# Mutational analysis of a minibinder against ribosome-binding factor A

The target was ribosome-binding factor A from Bacteroidota.

Target sequence: MSTIRQQRVAKEVQKELAEFFRMNAASIVGAVMVSVTTVRISADLKIAKVYISFFPAKDKKALLEKVKEAAKYIRGEIGKKLRHQLRYIPELHFYLDDTLDEAEKIEQLLKE

Starting binder sequence: RRRLRRRLRRLLRELRAIRRNYEQYLRLLRRHDDGDDDDDDDDDTFDPLDDLIDAIDRIQRKYTDIVQAIVSIAYELLA

Co-folded model of the target and the binder:
């Protein structure tokens, strides 16, 4: 269970990442919408696990690898804004998120 | 519970509609790039490419909000 401090950092990181991807995703992954679904911050506030979803998503693993290759760049860019709010900018570790797909499955199963 | 399921269903319908609109705008971008070459661009009153870019940007902002709402509800339903 995360602390209030972890939750606050996670929200700030998520906000800046959402803004970053909205404005810059094309240069990293092309004509694909990148959505940050969840950010989980480590207890020491040094690592951010960032879960992302792609649309359209023909090859999610390849898109994820492109984002991972840009991780230092992304951290640097969001850090320009976050350093006024955070003492340390967490390292970004990116993962695929299935929550939208799971939500669709849940809705399909609940239909009669 | 029932309220959360109704809201999720509504948000998923909106998500599907946003995705369709985005794909349609991508097709329009490809068509515009493919052969609609107009060198006479003196009229700033209406620019179809700028309108398309603005529409895509607005879709991306709305998509982000909808995704966050769906994820939040999904976590509550799965908890």
């Amino acid at each position: 269970m995360s602390t209030i401090r972890q939750q606050r950092v996670a929200k700030e990181v998520q906000k800046e990442l959402a803004e970053f991807f909205r404005m810059n995703a094309a240069s990293i992954v092309g004509a694909v919408m990148v959505s940050v679904t969840t950010v989980r911050i480590s207890a020491d506030l040094k690592i951010a696990k960032v879960y992302i979803s792609f649309f359209p998503a023909k090859d999610k693993k390849a898109l994820l690898e492109k984002v991972k290759e840009a991780a230092k760049y992304i951290r640097g860019e969001i850090g320009k804004k976050l350093r006024h709010q955070l003492r340390y900018i967490p390292e970004l570790h990116f993962y695929l998120d299935d929550t939208l797909d799971e939500a669709e499955k849940i809705e399909q199963l609940l239909k009669e | 519970r029932r309220r959360l399921r109704r809201r999720l269903r509504r948000l998923l319908r909106e998500l599907r509609a946003i995705r369709r609109n985005y794909e349609q705008y991508l097709r329009l971008l490809r068509r515009h790039d493919d052969g609609d070459d107009d060198d006479d661009d003196d009229d700033d009153t209406f620019d179809p490419l700028d309108d398309l870019i603005d529409a895509i940007d607005r879709i991306q902002r709305k998509y982000t909000d909808i995704v966050q709402a769906i994820v939040s509800i999904a976590y509550e339903l799965l908890a």

All structures and mutational effects were computed, and none was measured experimentally.

## 1. R9M/Y63W

The R9M/Y63W variant's affinity was estimated to be lower than that of the starting design, which remained the baseline. Binder R9 had rested against target E107, and binder Y63 against target M33. The mutations removed a charge and enlarged an aromatic ring, but the variant could not be placed reliably, so its contacts offered no explanation.

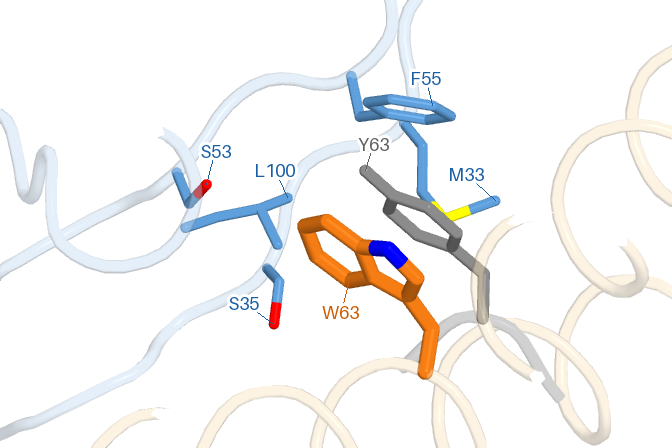
Y63W near target M33, S35 and F55, with the old side chain in gray, the new one in orange and target residues in blue. The close-ups each come from a single predicted structure, whose polar contacts are dashed; the description keeps to bonds found in a majority of the models.

## 2. L15K/Q60N/Y63W

For L15K/Q60N/Y63W, the prediction was much weaker binding, and the baseline was kept. Binder L15 had grazed target L100, Q60 had met target R22 and M33, and Y63 had also met that methionine. No dependable binding geometry emerged, and the loss could not be assigned to one mutation.

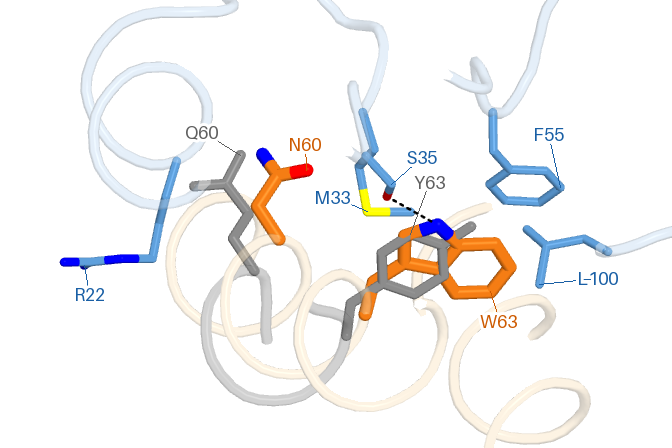
Y63W and Q60N near target R22, M33, S35 and F55.

## 3. R5E/T64N

The modeled complex suggested that R5E/T64N tightened binding, and this variant became the baseline. Binder position 5 stayed against target L110 despite its reversed charge. T64 had lacked a steady partner, whereas the longer asparagine hydrogen-bonded to S35 on a target strand, a plausible but unisolated source of the gain. Binder Y22 also gained hydrogen bonds to the target backbone at A31 and V32, and the R16 salt bridge moved from target E104 to E107.

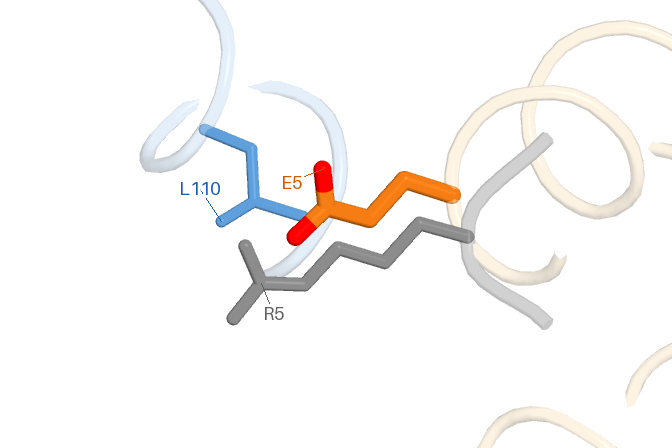
R5E beside target L110.

## 4. E23L/Y63W/V67S

The affinity of E23L/Y63W/V67S was estimated to be far below the baseline's, and the variant was discarded. Binder E23 had contacted target F55, Y63 target M33, and V67 target S35 and L100. Serine would offer that leucine less nonpolar surface, but the complex was too uncertain to confirm this explanation.

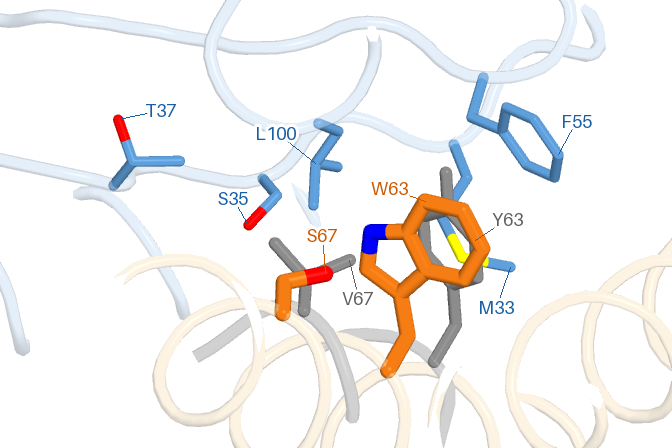
Y63W and V67S near target M33, S35, F55 and L100.

## 5. Q60N/A74V

Q60N/A74V was predicted to bind better than the baseline and was carried forward. Binder N60 preserved the contacts with target R22 and M33. Where A74 had only skimmed target T99 and A103, valine settled against both and reached target I106. Its extra methyl groups probably filled space along the target helix, although A74V was not tested alone. Binder Y22 lost its hydrogen bond to target A31, and L78 eased away from target I106.

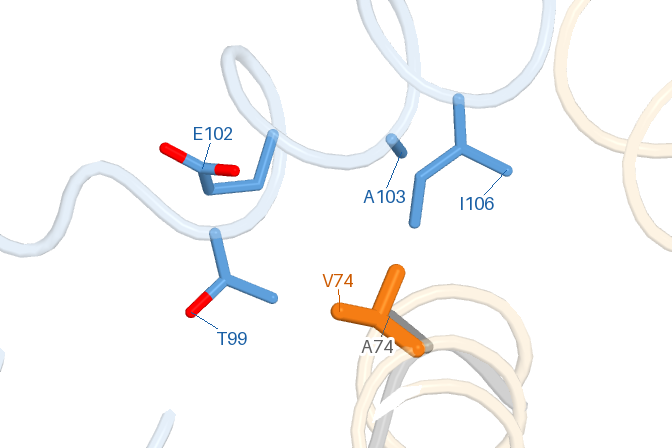
A74V near target T99, E102, A103 and I106.

## 6. R19E/R61G

Modeling suggested that R19E/R61G loosened binding, so the baseline stood. Binder E19 still lay against target F55. G61 relieved a close approach of like charges with target R22 but gave up most of that contact, and glycine may also have destabilized the binder's second helix. Binder L12 and L15 lost packing against target E104 and L100, respectively.

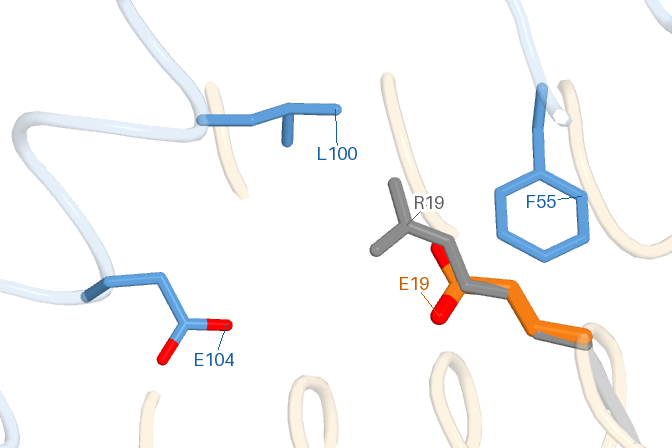
R19E near target F55, L100 and E104.

## 7. R16K/L26E/N60A

R16K/L26E/N60A had a lower estimated affinity than the baseline and was not retained. Binder K16 maintained the salt bridge to target E107. E26 placed a carboxylate against nonpolar target A31, while A60 kept target R22 but no longer reached M33; either change could have been costly. Binder Y22 regained its hydrogen bond to target A31 but lost contact with target P56.

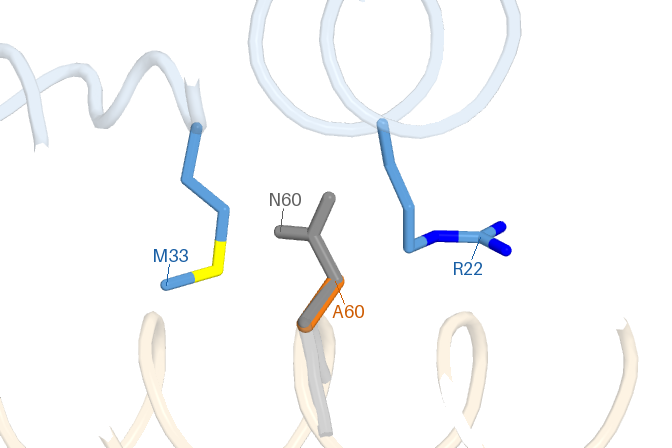
N60A near target R22 and M33.

## 8. L12M/Q68H

For L12M/Q68H, the prediction was weaker binding, leaving the baseline unchanged. Binder M12 met target A103, E104 and E107, as leucine had. H68 retained the hydrogen bond to the target V36 backbone but lost the one to target Q14, suggesting that the rigid ring suited this site less well than glutamine's flexible amide.

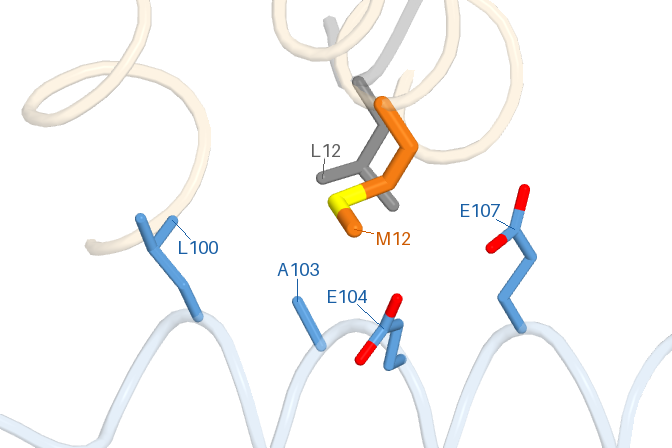
L12M near target L100, A103, E104 and E107.

## 9. I59Q/Q68A

The modeled complex indicated looser binding for I59Q/Q68A, and the baseline was kept. Binder position 59 lost a marginal contact with target M33, and A68 could form neither hydrogen bond to target Q14 and V36. Removal of that amide seemed the likelier cause, and a new salt bridge from binder R19 to target E104 did not compensate.

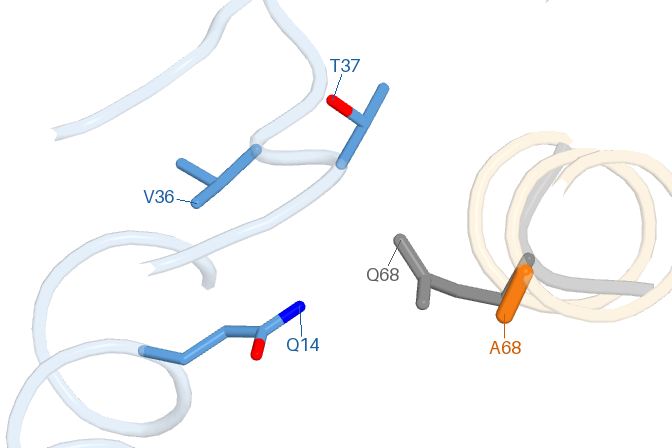
Q68A near target Q14, V36 and T37.

## 10. R19E/Y22F/Y63W

The affinity of R19E/Y22F/Y63W was estimated to exceed that of the baseline, which it replaced. Binder E19 remained on target F55, and F22 held target M33, F55 and P56 without a hydroxyl. Whereas Y63 had engaged only target M33, the larger indole spread across target M33, V34, S35, F54 and F55. Binder N64 added packing against target S35, while L12 lost target E104 and N60 lost target R22.

Broader coverage of the target strands plausibly drove the gain. However, Y63W had also appeared in three unfavorable variants, so any benefit apparently depended on the accompanying residues.

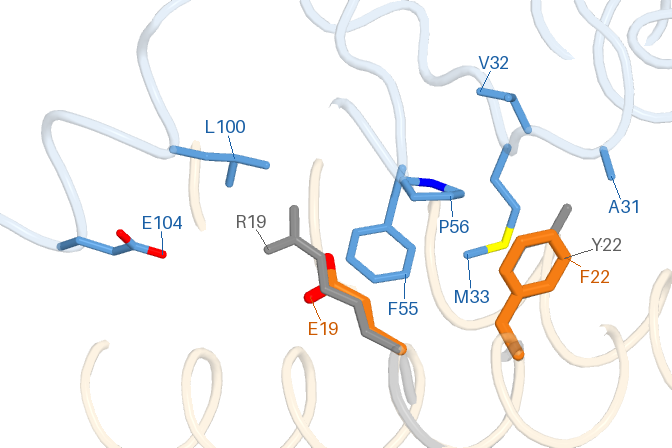
Y22F and R19E near target M33, F55, P56 and E104.

## 11. R9M/E23L/L78K

R9M/E23L/L78K was predicted to bind better and became the baseline. Binder R9 had by then contacted only target L110, whereas methionine lay along target E107, L110 and K111. L23 gave target F55 a nonpolar neighbor in place of a carboxylate. K78 merely exchanged a glancing contact with target I106 for one with E102, so the two hydrophobic substitutions were the more probable contributors.

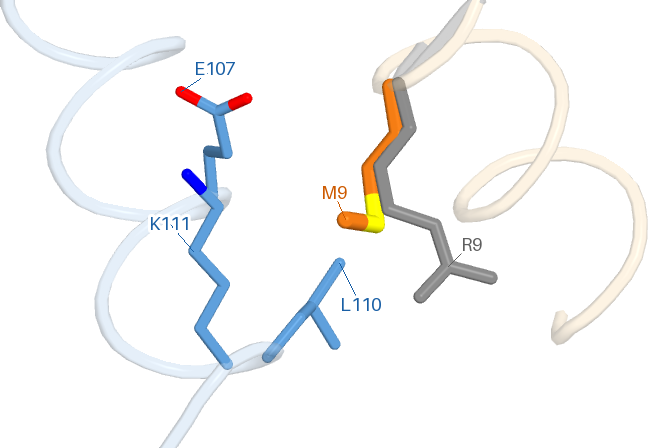
R9M near target E107, L110 and K111.

## 12. D42T/I53Q/V67S

Modeling suggested that D42T/I53Q/V67S weakened binding relative to the baseline, and it was dropped. Binder positions 42, in the loop, and 53 had no steady target contact before or after. S67 only brushed target S35 and L100, where valine had fitted closely. That loss probably outweighed a regained hydrogen bond between binder Q68 and target Q14.

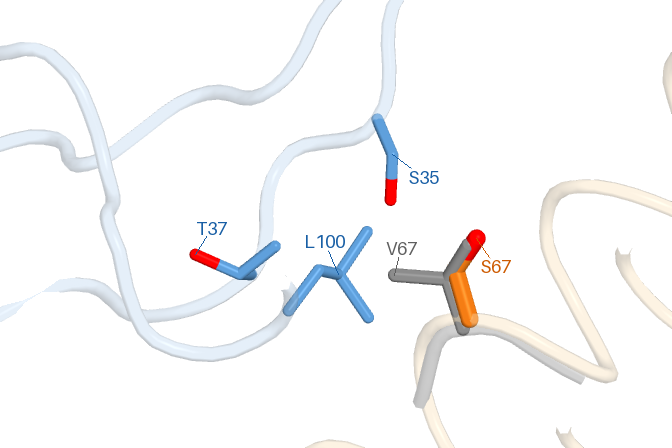
V67S near target S35, T37 and L100.

## 13. V67S/S72Q/I73T

The estimated affinity of V67S/S72Q/I73T fell below the baseline's, and the variant was set aside. Binder positions 72 and 73 made no steady target contact, and S67 again withdrew from target S35 and L100. Although binder L8 gained contact with target A103, the repeated decline supported a need for nonpolar bulk at position 67.

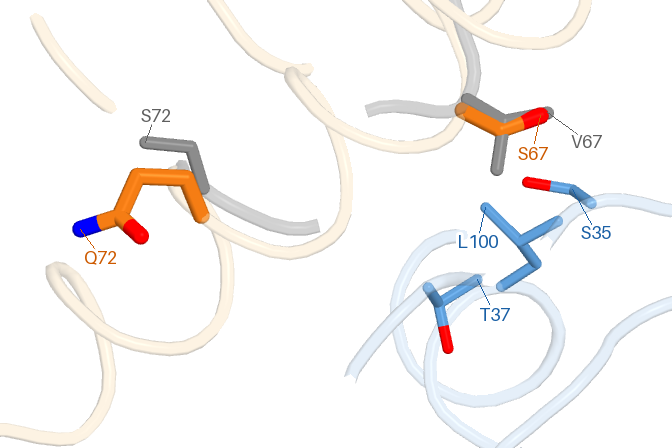
V67S and S72Q with target S35, T37 and L100.

## 14. L15E/R61G/N64L

For L15E/R61G/N64L, the prediction was poorer binding, and the baseline stood. Binder L64 still touched target S35 but could not hydrogen-bond to it, and V67 lost its packing there. E15 lost a faint contact with target L100. G61 largely released target R22, which gained a hydrogen bond to the binder backbone at D57. Any of the three mutations could have contributed.

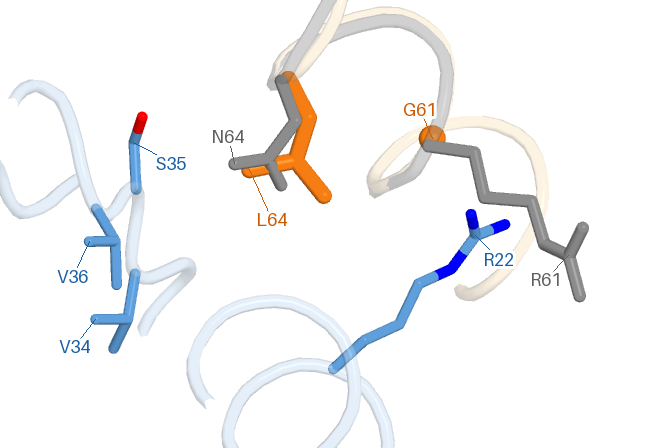
N64L and R61G near target R22, V34, S35 and V36.

## 15. E19K/L23E/N60D

The modeled complex suggested that E19K/L23E/N60D greatly loosened binding, so the baseline was retained. Binder K19 and E23 still met target F55, and D60 still met target M33, but two new carboxylates now bordered these nonpolar residues. This may have disturbed the surrounding patch, since binder W63 lost target V34 and F54, and L26 shifted from target A31 to P56. A hydrogen bond from binder Q68 to target Q14 returned without offsetting the decline.

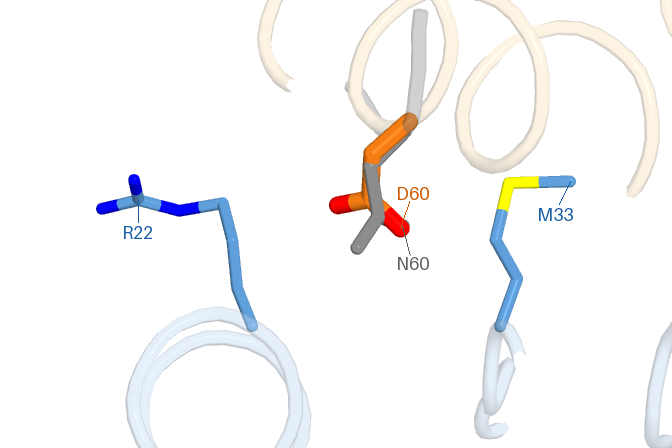
N60D near target R22 and M33.

## 16. V67S/Q68V

V67S/Q68V was estimated to have lower affinity than the baseline and was not adopted. Binder S67 again made only slight contact with target S35 and L100. V68 grazed target S35, V36 and T37 but lacked a polar group for the backbone hydrogen bond. Both changes probably weakened the hold on this strand.

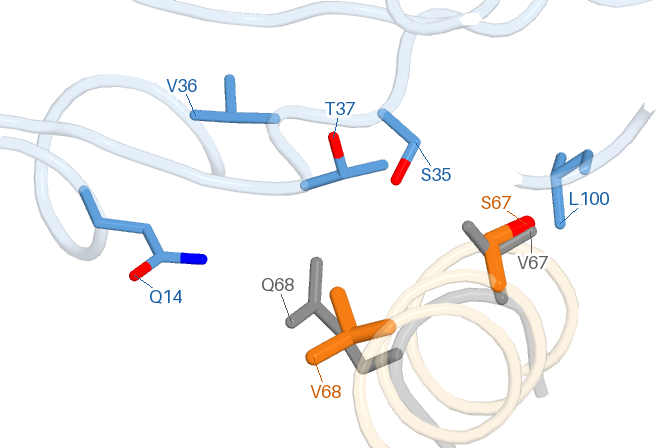
Q68V and V67S near target Q14, S35, V36, T37 and L100.

## 17. D44A/Y75R

For D44A/Y75R, the prediction was no appreciable difference, and the baseline was kept. Binder loop position 44 remained without a steady partner. R75 hydrogen-bonded to target T38, as tyrosine had, and also leaned against it, suggesting that either side chain could serve. Binder L15 gained contact with target L100, with no evident net benefit.

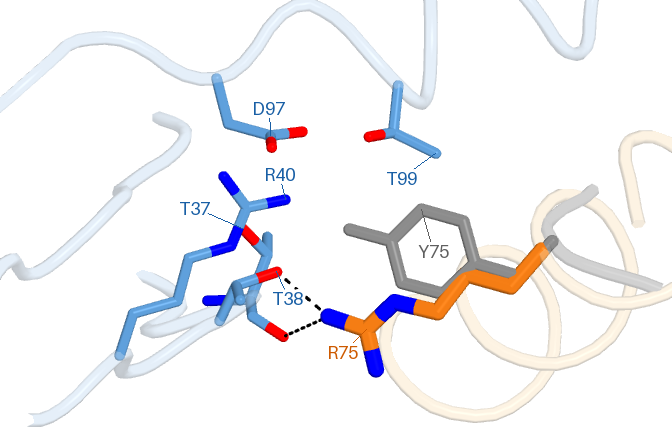
Y75R near target T37, T38, R40, D97 and T99.

## 18. Q68S/V74Q/K78D

Modeling indicated that Q68S/V74Q/K78D bound less tightly than the baseline, and it was rejected. Binder S68 lost the hydrogen bond to target V36, presumably being too short. Q74 kept target T99 and A103 but brought a polar amide to a site that had accommodated valine. D78 lost the slight contact with target E102, now a like charge. Binder V67 and L77 also lost packing against target L100 and I106, respectively.

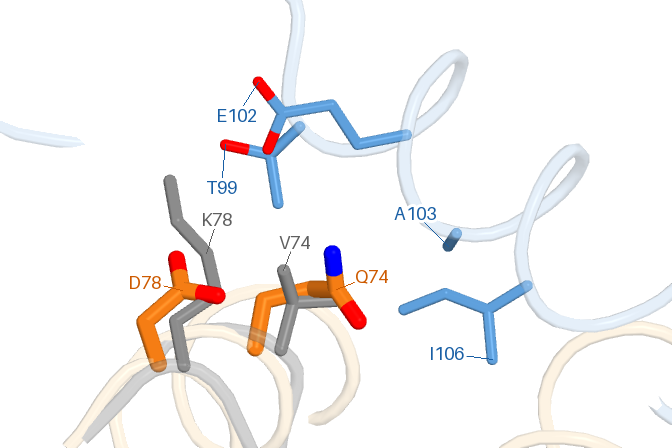
V74Q and K78D near target T99, E102, A103 and I106.

## Final design and target preferences

Variant 11 was the best overall and was predicted to bind far better than the starting design, with a confidently modeled interface. It carried R5E/R9M/R19E/Y22F/E23L/Q60N/Y63W/T64N/A74V/L78K.

Final binder sequence: RRRLERRLMRLLRELRAIERNFLQYLRLLRRHDDGDDDDDDDDDTFDPLDDLIDAIDRINRKWNDIVQAIVSIVYELKA

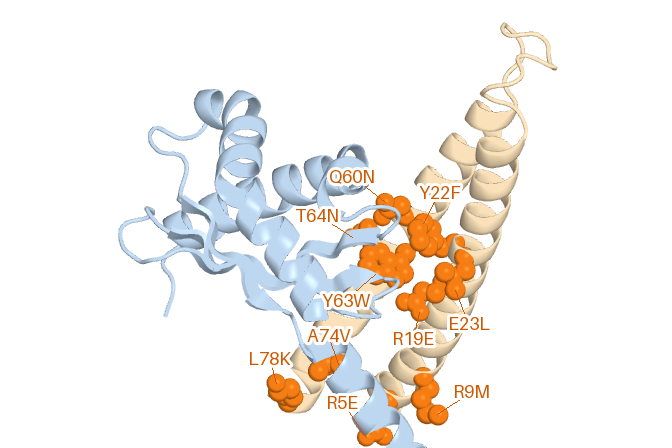
The final complex, with the target in pale blue, the binder in pale orange and side chains that differ from the start as orange spheres.

Because mutations were always combined, preferences at single positions were inferred. The predictions favored nonpolar coverage of two target surfaces. The patch around target M33 and F55 was served by aromatic binder residues F22 and W63, flanked by L23 and L26, although tryptophan was favorable only in the later sequence background. The target helix from T99 to K111 was matched by binder M9, L12, V67, I70, V71 and V74, with a salt bridge from binder R16 to target E107.

Along the target strand from S35 to T38, the predictions favored hydrogen-bonding side chains on the binder: asparagine at 64, glutamine at 68, and tyrosine or arginine at 75. They disfavored variants that put serine at 67, replaced Q68, introduced glycine at 61, or placed carboxylates at 23, 26 or 60 beside the nonpolar patch.